# A helical minibinder against a polymerase beta nucleotidyltransferase domain

A tyrosine on one of the target's helices was the landmark of this site, touched by both helices of the starting binder. The target was a polymerase beta nucleotidyltransferase domain-containing protein from Candidatus Ratteibacteria, and the binder was a 67-residue miniprotein. Every complex was modelled, and effects on binding were read from those computed interfaces, not measured.

Target sequence: MKEKERELLEELKIAFAKERDIIALYLFGSATTNLFSTHSDIDLAILLEEPFNYRRTLLLSAQASLILKKDNIDLLALNTTPLFLTYRILREGKLLFCQDEEILSNFVESILQQYFDFKPDLESYYQDFQYSFKKAYGNR

Starting binder: NELFDKLLDIFEEAYESALKLREKELPFFGFDNEDIIEYYEKAWKVLMQYHREFKKIMKKELEKEKQ

This is the structural model for those sequences.
Amino acid sequence: MKEKERELLEELKIAFAKERDIIALYLFGSATTNLFSTHSDIDLAILLEEPFNYRRTLLLSAQASLILKKDNIDLLALNTTPLFLTYRILREGKLLFCQDEEILSNFVESILQQYFDFKPDLESYYQDFQYSFKKAYGNR
Amino acid sequence: NELFDKLLDIFEEAYESALKLREKELPFFGFDNEDIIEYYEKAWKVLMQYHREFKKIMKKELEKEKQ
């Protein structure tokens, strides 16, 4: 990530942390997260406080593009993002901030339950994920 | 803009309906969970195309208010 992009991202973090209804903000994006045709190296995901409001997501998405000075940024609401993409964001994304750990924790738990209720193929993927994560970070 | 607000209301309802597809299966035609997920993912890709167009408009509105 370029130094200028890191500075603008910090500015975005500060601005979004002032909005109480943004429970959490994640950064994701790379060739490995191109599951739903994202076309940017930088994409954002937020968890919004209930009740969900699409217009809020749209406003925040536009504000993010203005702050980052990039038109090809996608801002996704985890509240409505497809299950597999949501799981990938929670696993591989970087949590930039969280304003309510209980709400985020309950959301993550719900996503994991839904993800692993589907079938053995998903469970096999989860076990591979856990093994890889444990090997990468097991000494911490 | 009244037309923009109307289009956004319609899109918002479609977006929230897609969320209900994720939470509630639609087994009227014998769909299993994989079929429902694939259907939702296809619908979501279309919704994201419209979302990006609405974002362009919203960004322009925000730039006009910036002083």

That tyrosine, target Tyr54, shared its helix with Arg55 and a largely nonpolar stretch from Leu58 to Leu66. The binder's first helix lay against Tyr54 and Arg55, while its second ran from target Phe118, past the Thr80–Pro82 loop, to Leu66. Mutations always refer to the binder, and each mutant was built on the running best and compared with it.

## The target helix from Tyr54 to Leu66

K59V was predicted to be beneficial. Binder Lys59, late in the second helix, had rested against target Leu66 and formed a salt bridge with Asp71. Valine gave up the salt bridge, kept Leu66 and added Ala62. An exposed ion pair often contributes little because water competes for both charges, so a compact nonpolar group probably suited this patch better. The mutant became the running best.

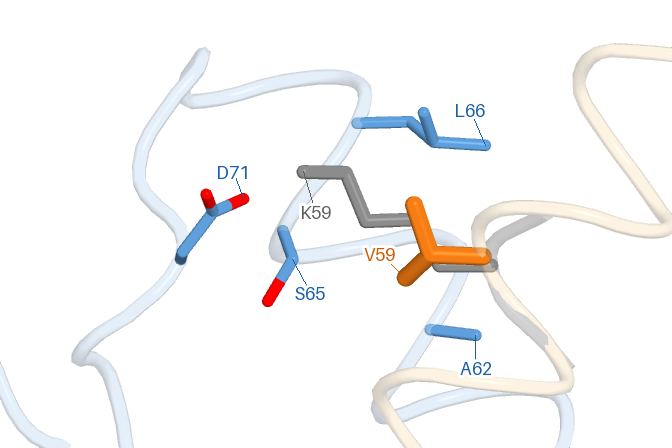
K59V beside target Ala62, Ser65, Leu66 and Asp71, with the old side chain in gray, the new one in orange and target residues in blue. These views use one predicted model apiece and draw its polar contacts as dashes; the text follows the consensus of the predictions, so the two can differ.

With K55A/L62I, predicted affinity fell sharply, and the binder could no longer be placed reliably. Binder Lys55 had lain along target Ser61 and Ala62, hydrogen bonding to Ser65 and the backbone of Asp71 and Ile73. Binder Leu62 had contacted target Leu59, Ala62, Gln63 and Leu66. Alanine cannot make those side-chain hydrogen bonds, and isoleucine branches closer to the backbone than leucine, so either could have contributed. The pair was discarded.

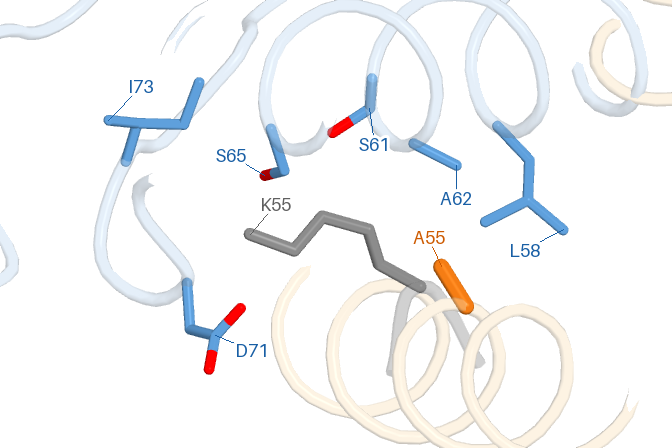
K55A laid onto the earlier design's pose, with target Leu58, Ser61, Ala62, Ser65, Asp71 and Ile73.

F11S was predicted to be strongly deleterious and was dropped. Binder Phe11, in the first helix, had leaned on target Tyr54, and the serine mutant yielded no trustworthy complex. A small polar group cannot cover a tyrosine ring as phenylalanine does, and it may also have weakened the packing between the binder's helices.

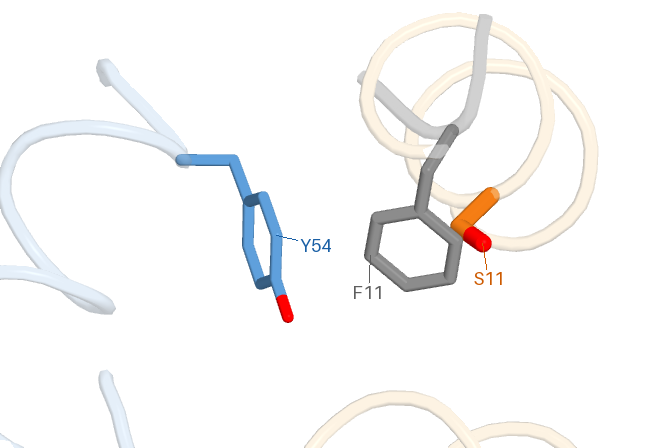
F11S next to target Tyr54.

K55Y lowered predicted affinity steeply and was also set aside. The binding mode became uncertain, this time with binder position 55 changed alone. Lysine has a slender, flexible chain and a charged tip that can donate hydrogen bonds to target Ser65 and nearby backbone carbonyls at once. A rigid ring with one hydroxyl presumably could not reproduce that arrangement.

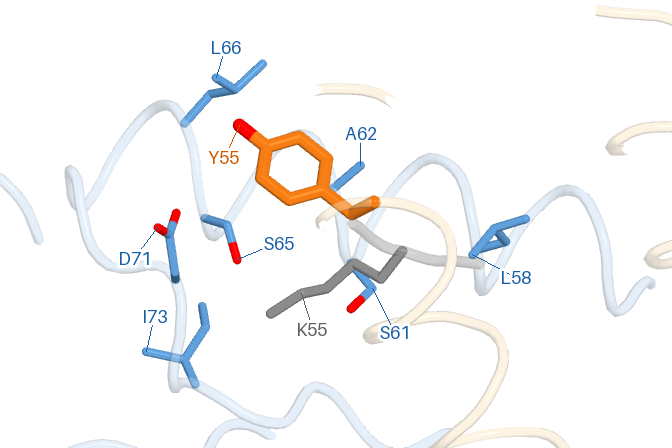
K55Y superposed on the earlier design's pose, among target Leu58, Ser61, Ala62, Ser65, Leu66, Asp71 and Ile73.

For Y15N/M58V, the prediction was strongly deleterious, with no dependable placement of the binder. Binder Tyr15 had covered target Phe52, Tyr54 and Thr80 and hydrogen bonded to the last, while binder Met58 had spanned target Leu58, Leu59 and Ala62. Both replacements were shorter and likely left nonpolar surface uncovered, though their effects could not be separated. Neither was kept.

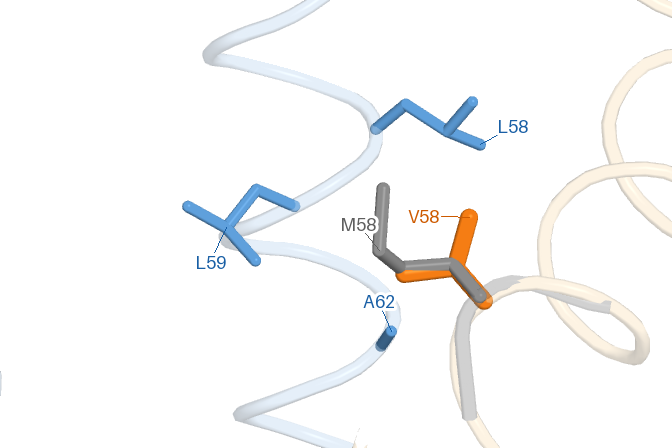
M58V facing target Leu58, Leu59 and Ala62.

## Phe118 and the loops around Phe36 and Pro82

N33S was predicted to be neutral. Binder Asn33, at the start of the second helix, had sat against target Phe118, which the shorter serine only grazed. This peripheral contact apparently mattered little, and the running best retained asparagine.

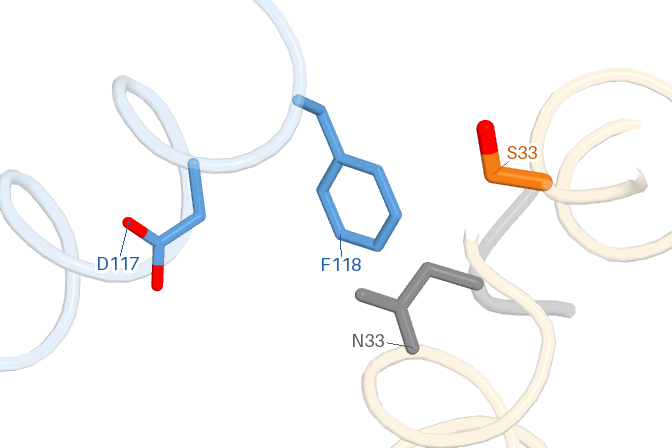
N33S near target Asp117 and Phe118.

I36N/W44Y raised predicted affinity, and both mutations were carried forward. Binder position 36 had no lasting contact with the target before or after. In the running best, binder Trp44 had touched target Phe36, Thr80, Thr81 and Pro82, and tyrosine kept all but Thr80. Elsewhere, binder His51 gained a hydrogen bond to target Ser61, and binder Arg52 lost contact with target Thr38. The smaller ring may have let the helix settle differently against the loops, but neither mutation was tested alone.

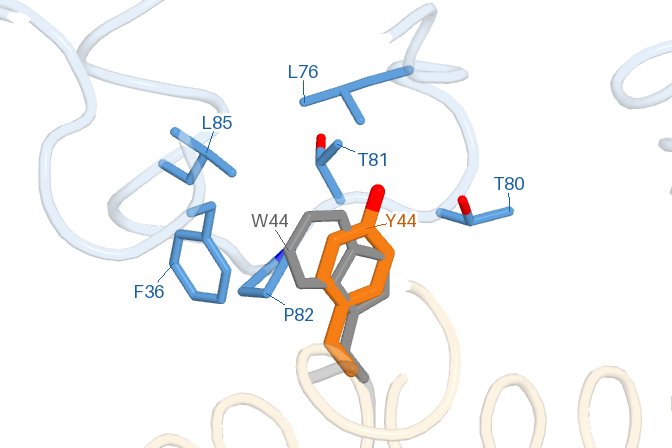
W44Y with target Phe36, Leu76, Thr80, Thr81, Pro82 and Leu85.

## The centre of the site and the Arg55 edge

F11S/L26P/H51Y was predicted to be highly deleterious and was rejected. No reliable complex emerged. Binder Leu26, in the connecting loop, had made no regular target contact, whereas binder His51 had touched target Tyr54 and Leu58 and hydrogen bonded to Tyr54 and Ser61. Because F11S alone had already caused a comparable loss, this mutant revealed little about the other two mutations.

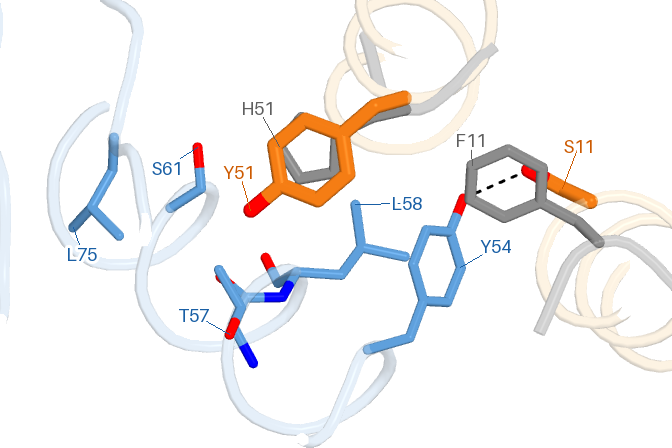
H51Y and F11S around target Tyr54, Thr57, Leu58, Ser61 and Leu75.

Predicted affinity fell with R52G, so the arginine stayed. Binder Arg52 had tied the second helix to target Asp74 through a salt bridge and to the backbone of Phe36 through a hydrogen bond. Glycine did neither, and binder Glu41, Tyr44 and Lys45 all lost touch with target Phe36. A new hydrogen bond from binder Arg22 to the backbone of target Leu78 did not compensate. The arginine probably held this edge together, and glycine's poor helix propensity may have added to the loss.

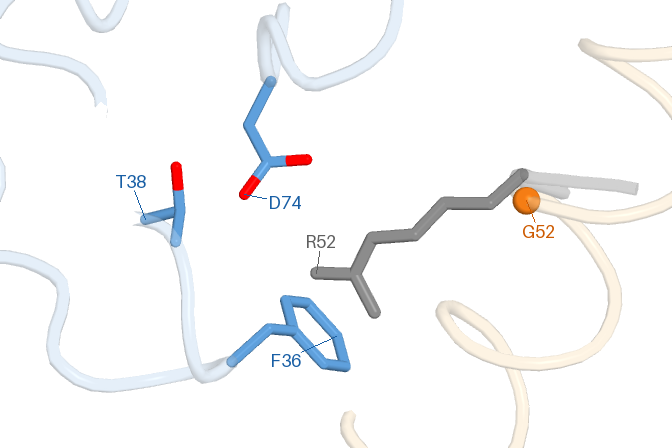
R52G opposite target Phe36, Thr38 and Asp74.

D9E/P27M left predicted affinity essentially unchanged and was not adopted. Binder Asp9 had formed a salt bridge with target Arg55, but the longer glutamate only brushed it. Binder loop position 27 stayed clear of the target with either residue. This particular salt bridge seemed dispensable, perhaps because binder Glu12 also paired with Arg55.

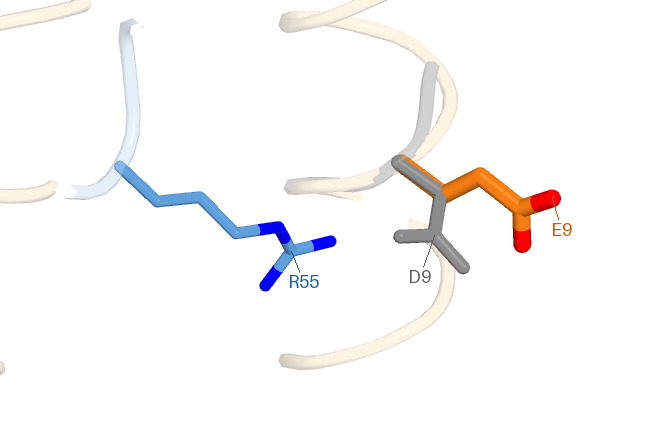
D9E alongside target Arg55.

Y15L/L19M/F54L was predicted to be beneficial, and all three mutations entered the running best. Binder Leu15 kept the tyrosine's contacts with target Phe52, Tyr54 and Thr80 without its hydrogen bond, and binder Met19 touched Thr80 as leucine had. Binder Leu54 reached target Tyr54 as well as Leu58, where phenylalanine had met only Leu58. Binder Asp5 gained a salt bridge with target Arg55, while binder His51 lost its bond to Ser61. Aliphatic side chains may have fitted more closely around the target tyrosine, although the gain belonged to the combination.

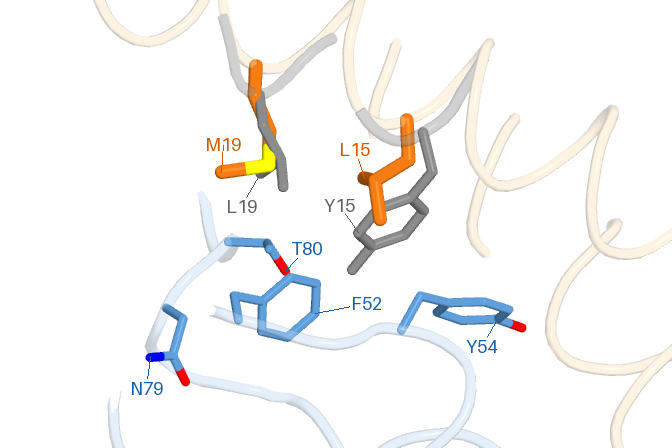
Y15L and L19M against target Phe52, Tyr54, Asn79 and Thr80.

## The surface between Tyr54 and Ser61

P27M/H51Y brought a large fall in predicted affinity and was discarded. Binder position 27 again made no sustained contact. Binder His51 had hydrogen bonded to target Tyr54 and touched both it and Leu58. Tyrosine left Tyr54, bonding instead to the backbone of target Thr57 and lying against Thr57, Leu58 and Ser61. Binder Asp9 and Glu12 lost their salt bridges to target Arg55, although binder Met48 gained Phe36. Since P27M had appeared in a neutral mutant, H51Y was the likelier cause.

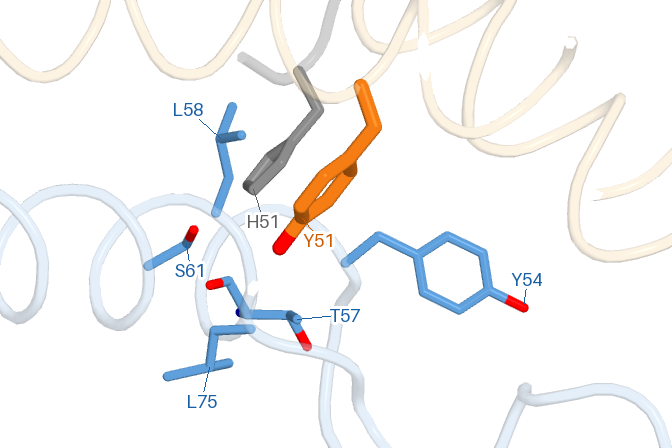
H51Y from P27M/H51Y, with target Tyr54, Thr57, Leu58, Ser61 and Leu75.

The prediction for F28V/H51Y was strongly deleterious too, and the running best stood. Binder loop position 28 had no stable target contact with either side chain, and binder Tyr51 again traded target Tyr54 for Thr57 and Ser61. Contacts vanished between binder Leu15 and target Phe52, binder Glu34 and target Phe118, and binder Met48 and target Leu76. Such scattered losses suggested that the whole binder had shifted.

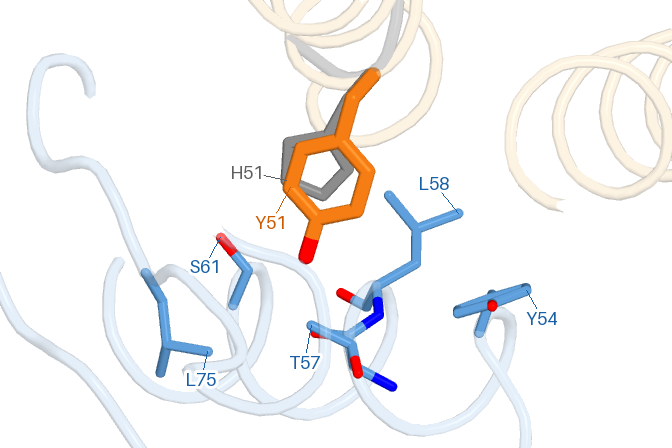
H51Y from F28V/H51Y, beside target Tyr54, Thr57, Leu58, Ser61 and Leu75.

Predicted affinity dropped heavily for G30Q/D35E/H51Y, which was not retained. Binder Gly30 had skimmed target Asp117 and Phe118, glutamine there skimmed Gln114, and binder position 35 stayed off the interface. Binder Tyr51 once more bonded to the target Thr57 backbone instead of Tyr54. Binder Leu15 lost target Phe52 and Thr80, and binder Glu34 lost Phe118, while binder Met48 picked up Phe36. H51Y was never isolated, but its repeated losses with different partners implicated it.

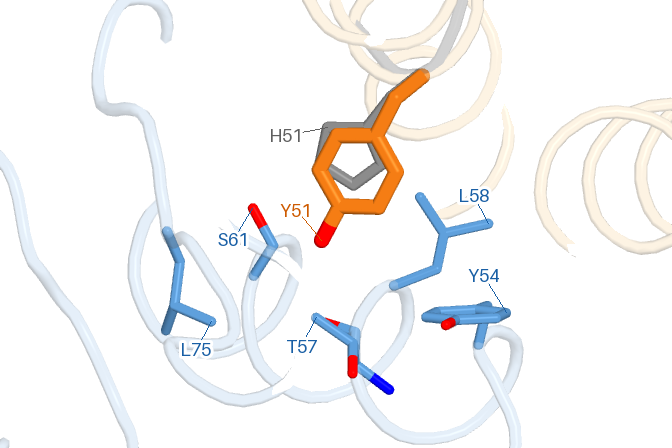
H51Y from G30Q/D35E/H51Y, among target Tyr54, Thr57, Leu58, Ser61 and Leu75.

E34F/H51F/R52L was predicted to be severely deleterious and was dropped. Binder position 34 moved from target Phe118 to Phe84, and binder Leu52 hardly reached target Asp74, forfeiting the arginine's polar links. Binder Phe51 sat against target Thr57, Leu58 and Ser61, much as tyrosine had, and binder Leu54 lost target Tyr54. This suggested that a six-membered ring, with or without a hydroxyl, fitted poorly in the histidine's place, though removing Arg52 probably cost something too.

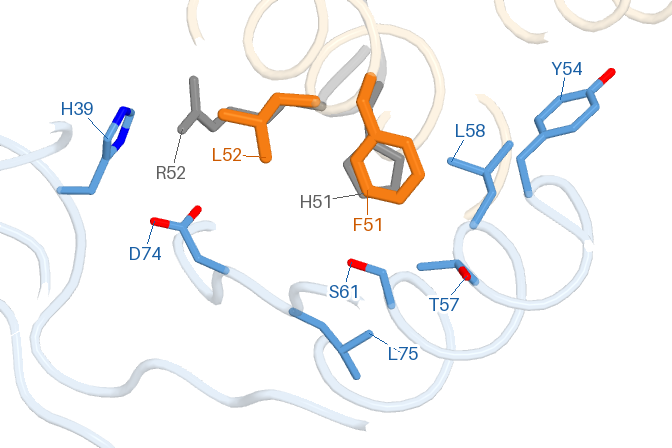
H51F and R52L with target His39, Tyr54, Thr57, Leu58, Ser61, Asp74 and Leu75.

## Behind the interface and around Tyr54

With Y39L, predicted affinity rose, and the mutant became the running best. Neither residue at this position in the binder's second helix maintained contact with the target, and the only interface change was a lost hydrogen bond from binder Arg22 to the target Thr81 backbone. The contacts did not explain the gain, which may have come from the binder's own packing.

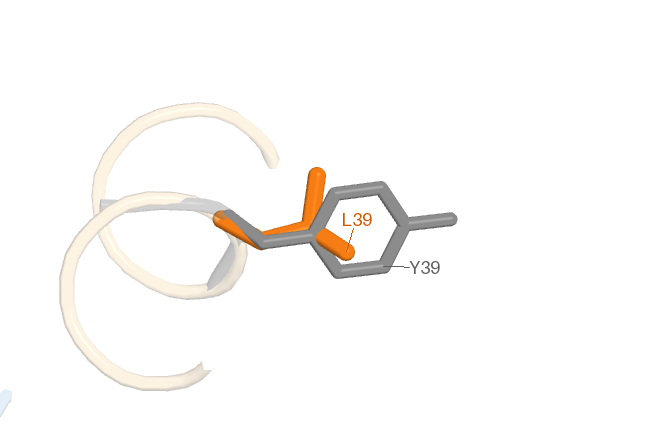
Y39L, with no target residue close enough to be drawn.

F11S, applied to this background, was again predicted to be strongly deleterious and was rejected. Serine still touched target Tyr54, but binder Leu54 no longer did. Binder Leu8 moved from target Leu58 to Tyr54, and binder Asp5 lost its salt bridge to Arg55. Added hydrogen bonds from binder Arg22 and His51 did not offset this. The phenylalanine's bulk probably organized its neighbours as well as covering the target ring.

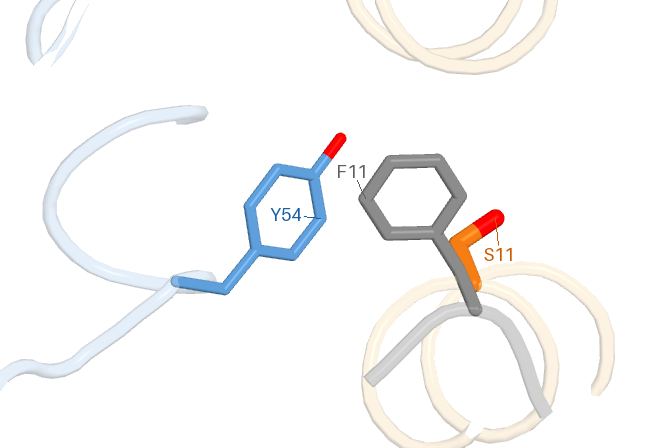
F11S on the Y39L background, next to target Tyr54.

## What the site favored

The best design carried Y15L/L19M/I36N/Y39L/W44Y/F54L/K59V. Its interface was modelled with confidence, and its predicted binding was far better than that of the start.

Final binder: NELFDKLLDIFEEALESAMKLREKELPFFGFDNEDNIELYEKAYKVLMQYHRELKKIMVKELEKEKQ

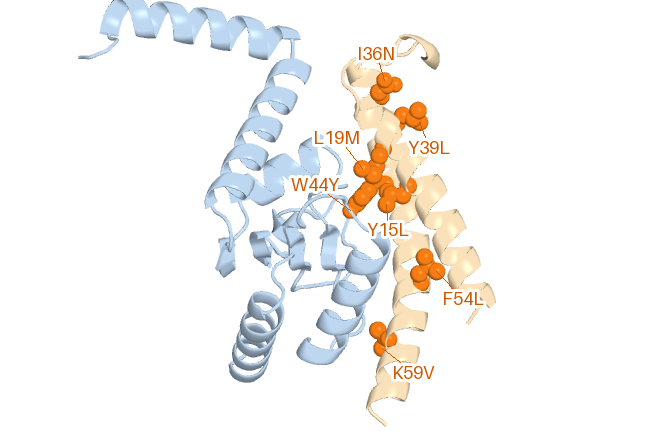
The final complex, with the target in pale blue, the binder in pale orange and side chains that differ from the start as orange spheres.

The predictions favored enclosing target Tyr54 with a bulky Phe11, a compact hydrogen-bonding His51 and nonpolar residues at binder positions 15 and 54, where leucines served well in combination. Farther along the target helix, they favored valine at binder position 59 against Ala62 and Leu66, flanked by Met58 and Leu62, which were only ever replaced alongside other mutations. Binder Tyr44 suited the target's Phe36 and Pro82 loops.

The polar anchors with the clearest support were binder Lys55, reaching target Ser65 and the adjacent loop backbone, and binder Arg52, pairing with target Asp74. Binder positions 9 and 33 appeared tolerant of conservative changes, and leucine was preferred at 39, away from the target. The predictions argued against a small polar residue at binder position 11, tyrosine or phenylalanine at 51, and giving up the long basic side chains at 52 and 55.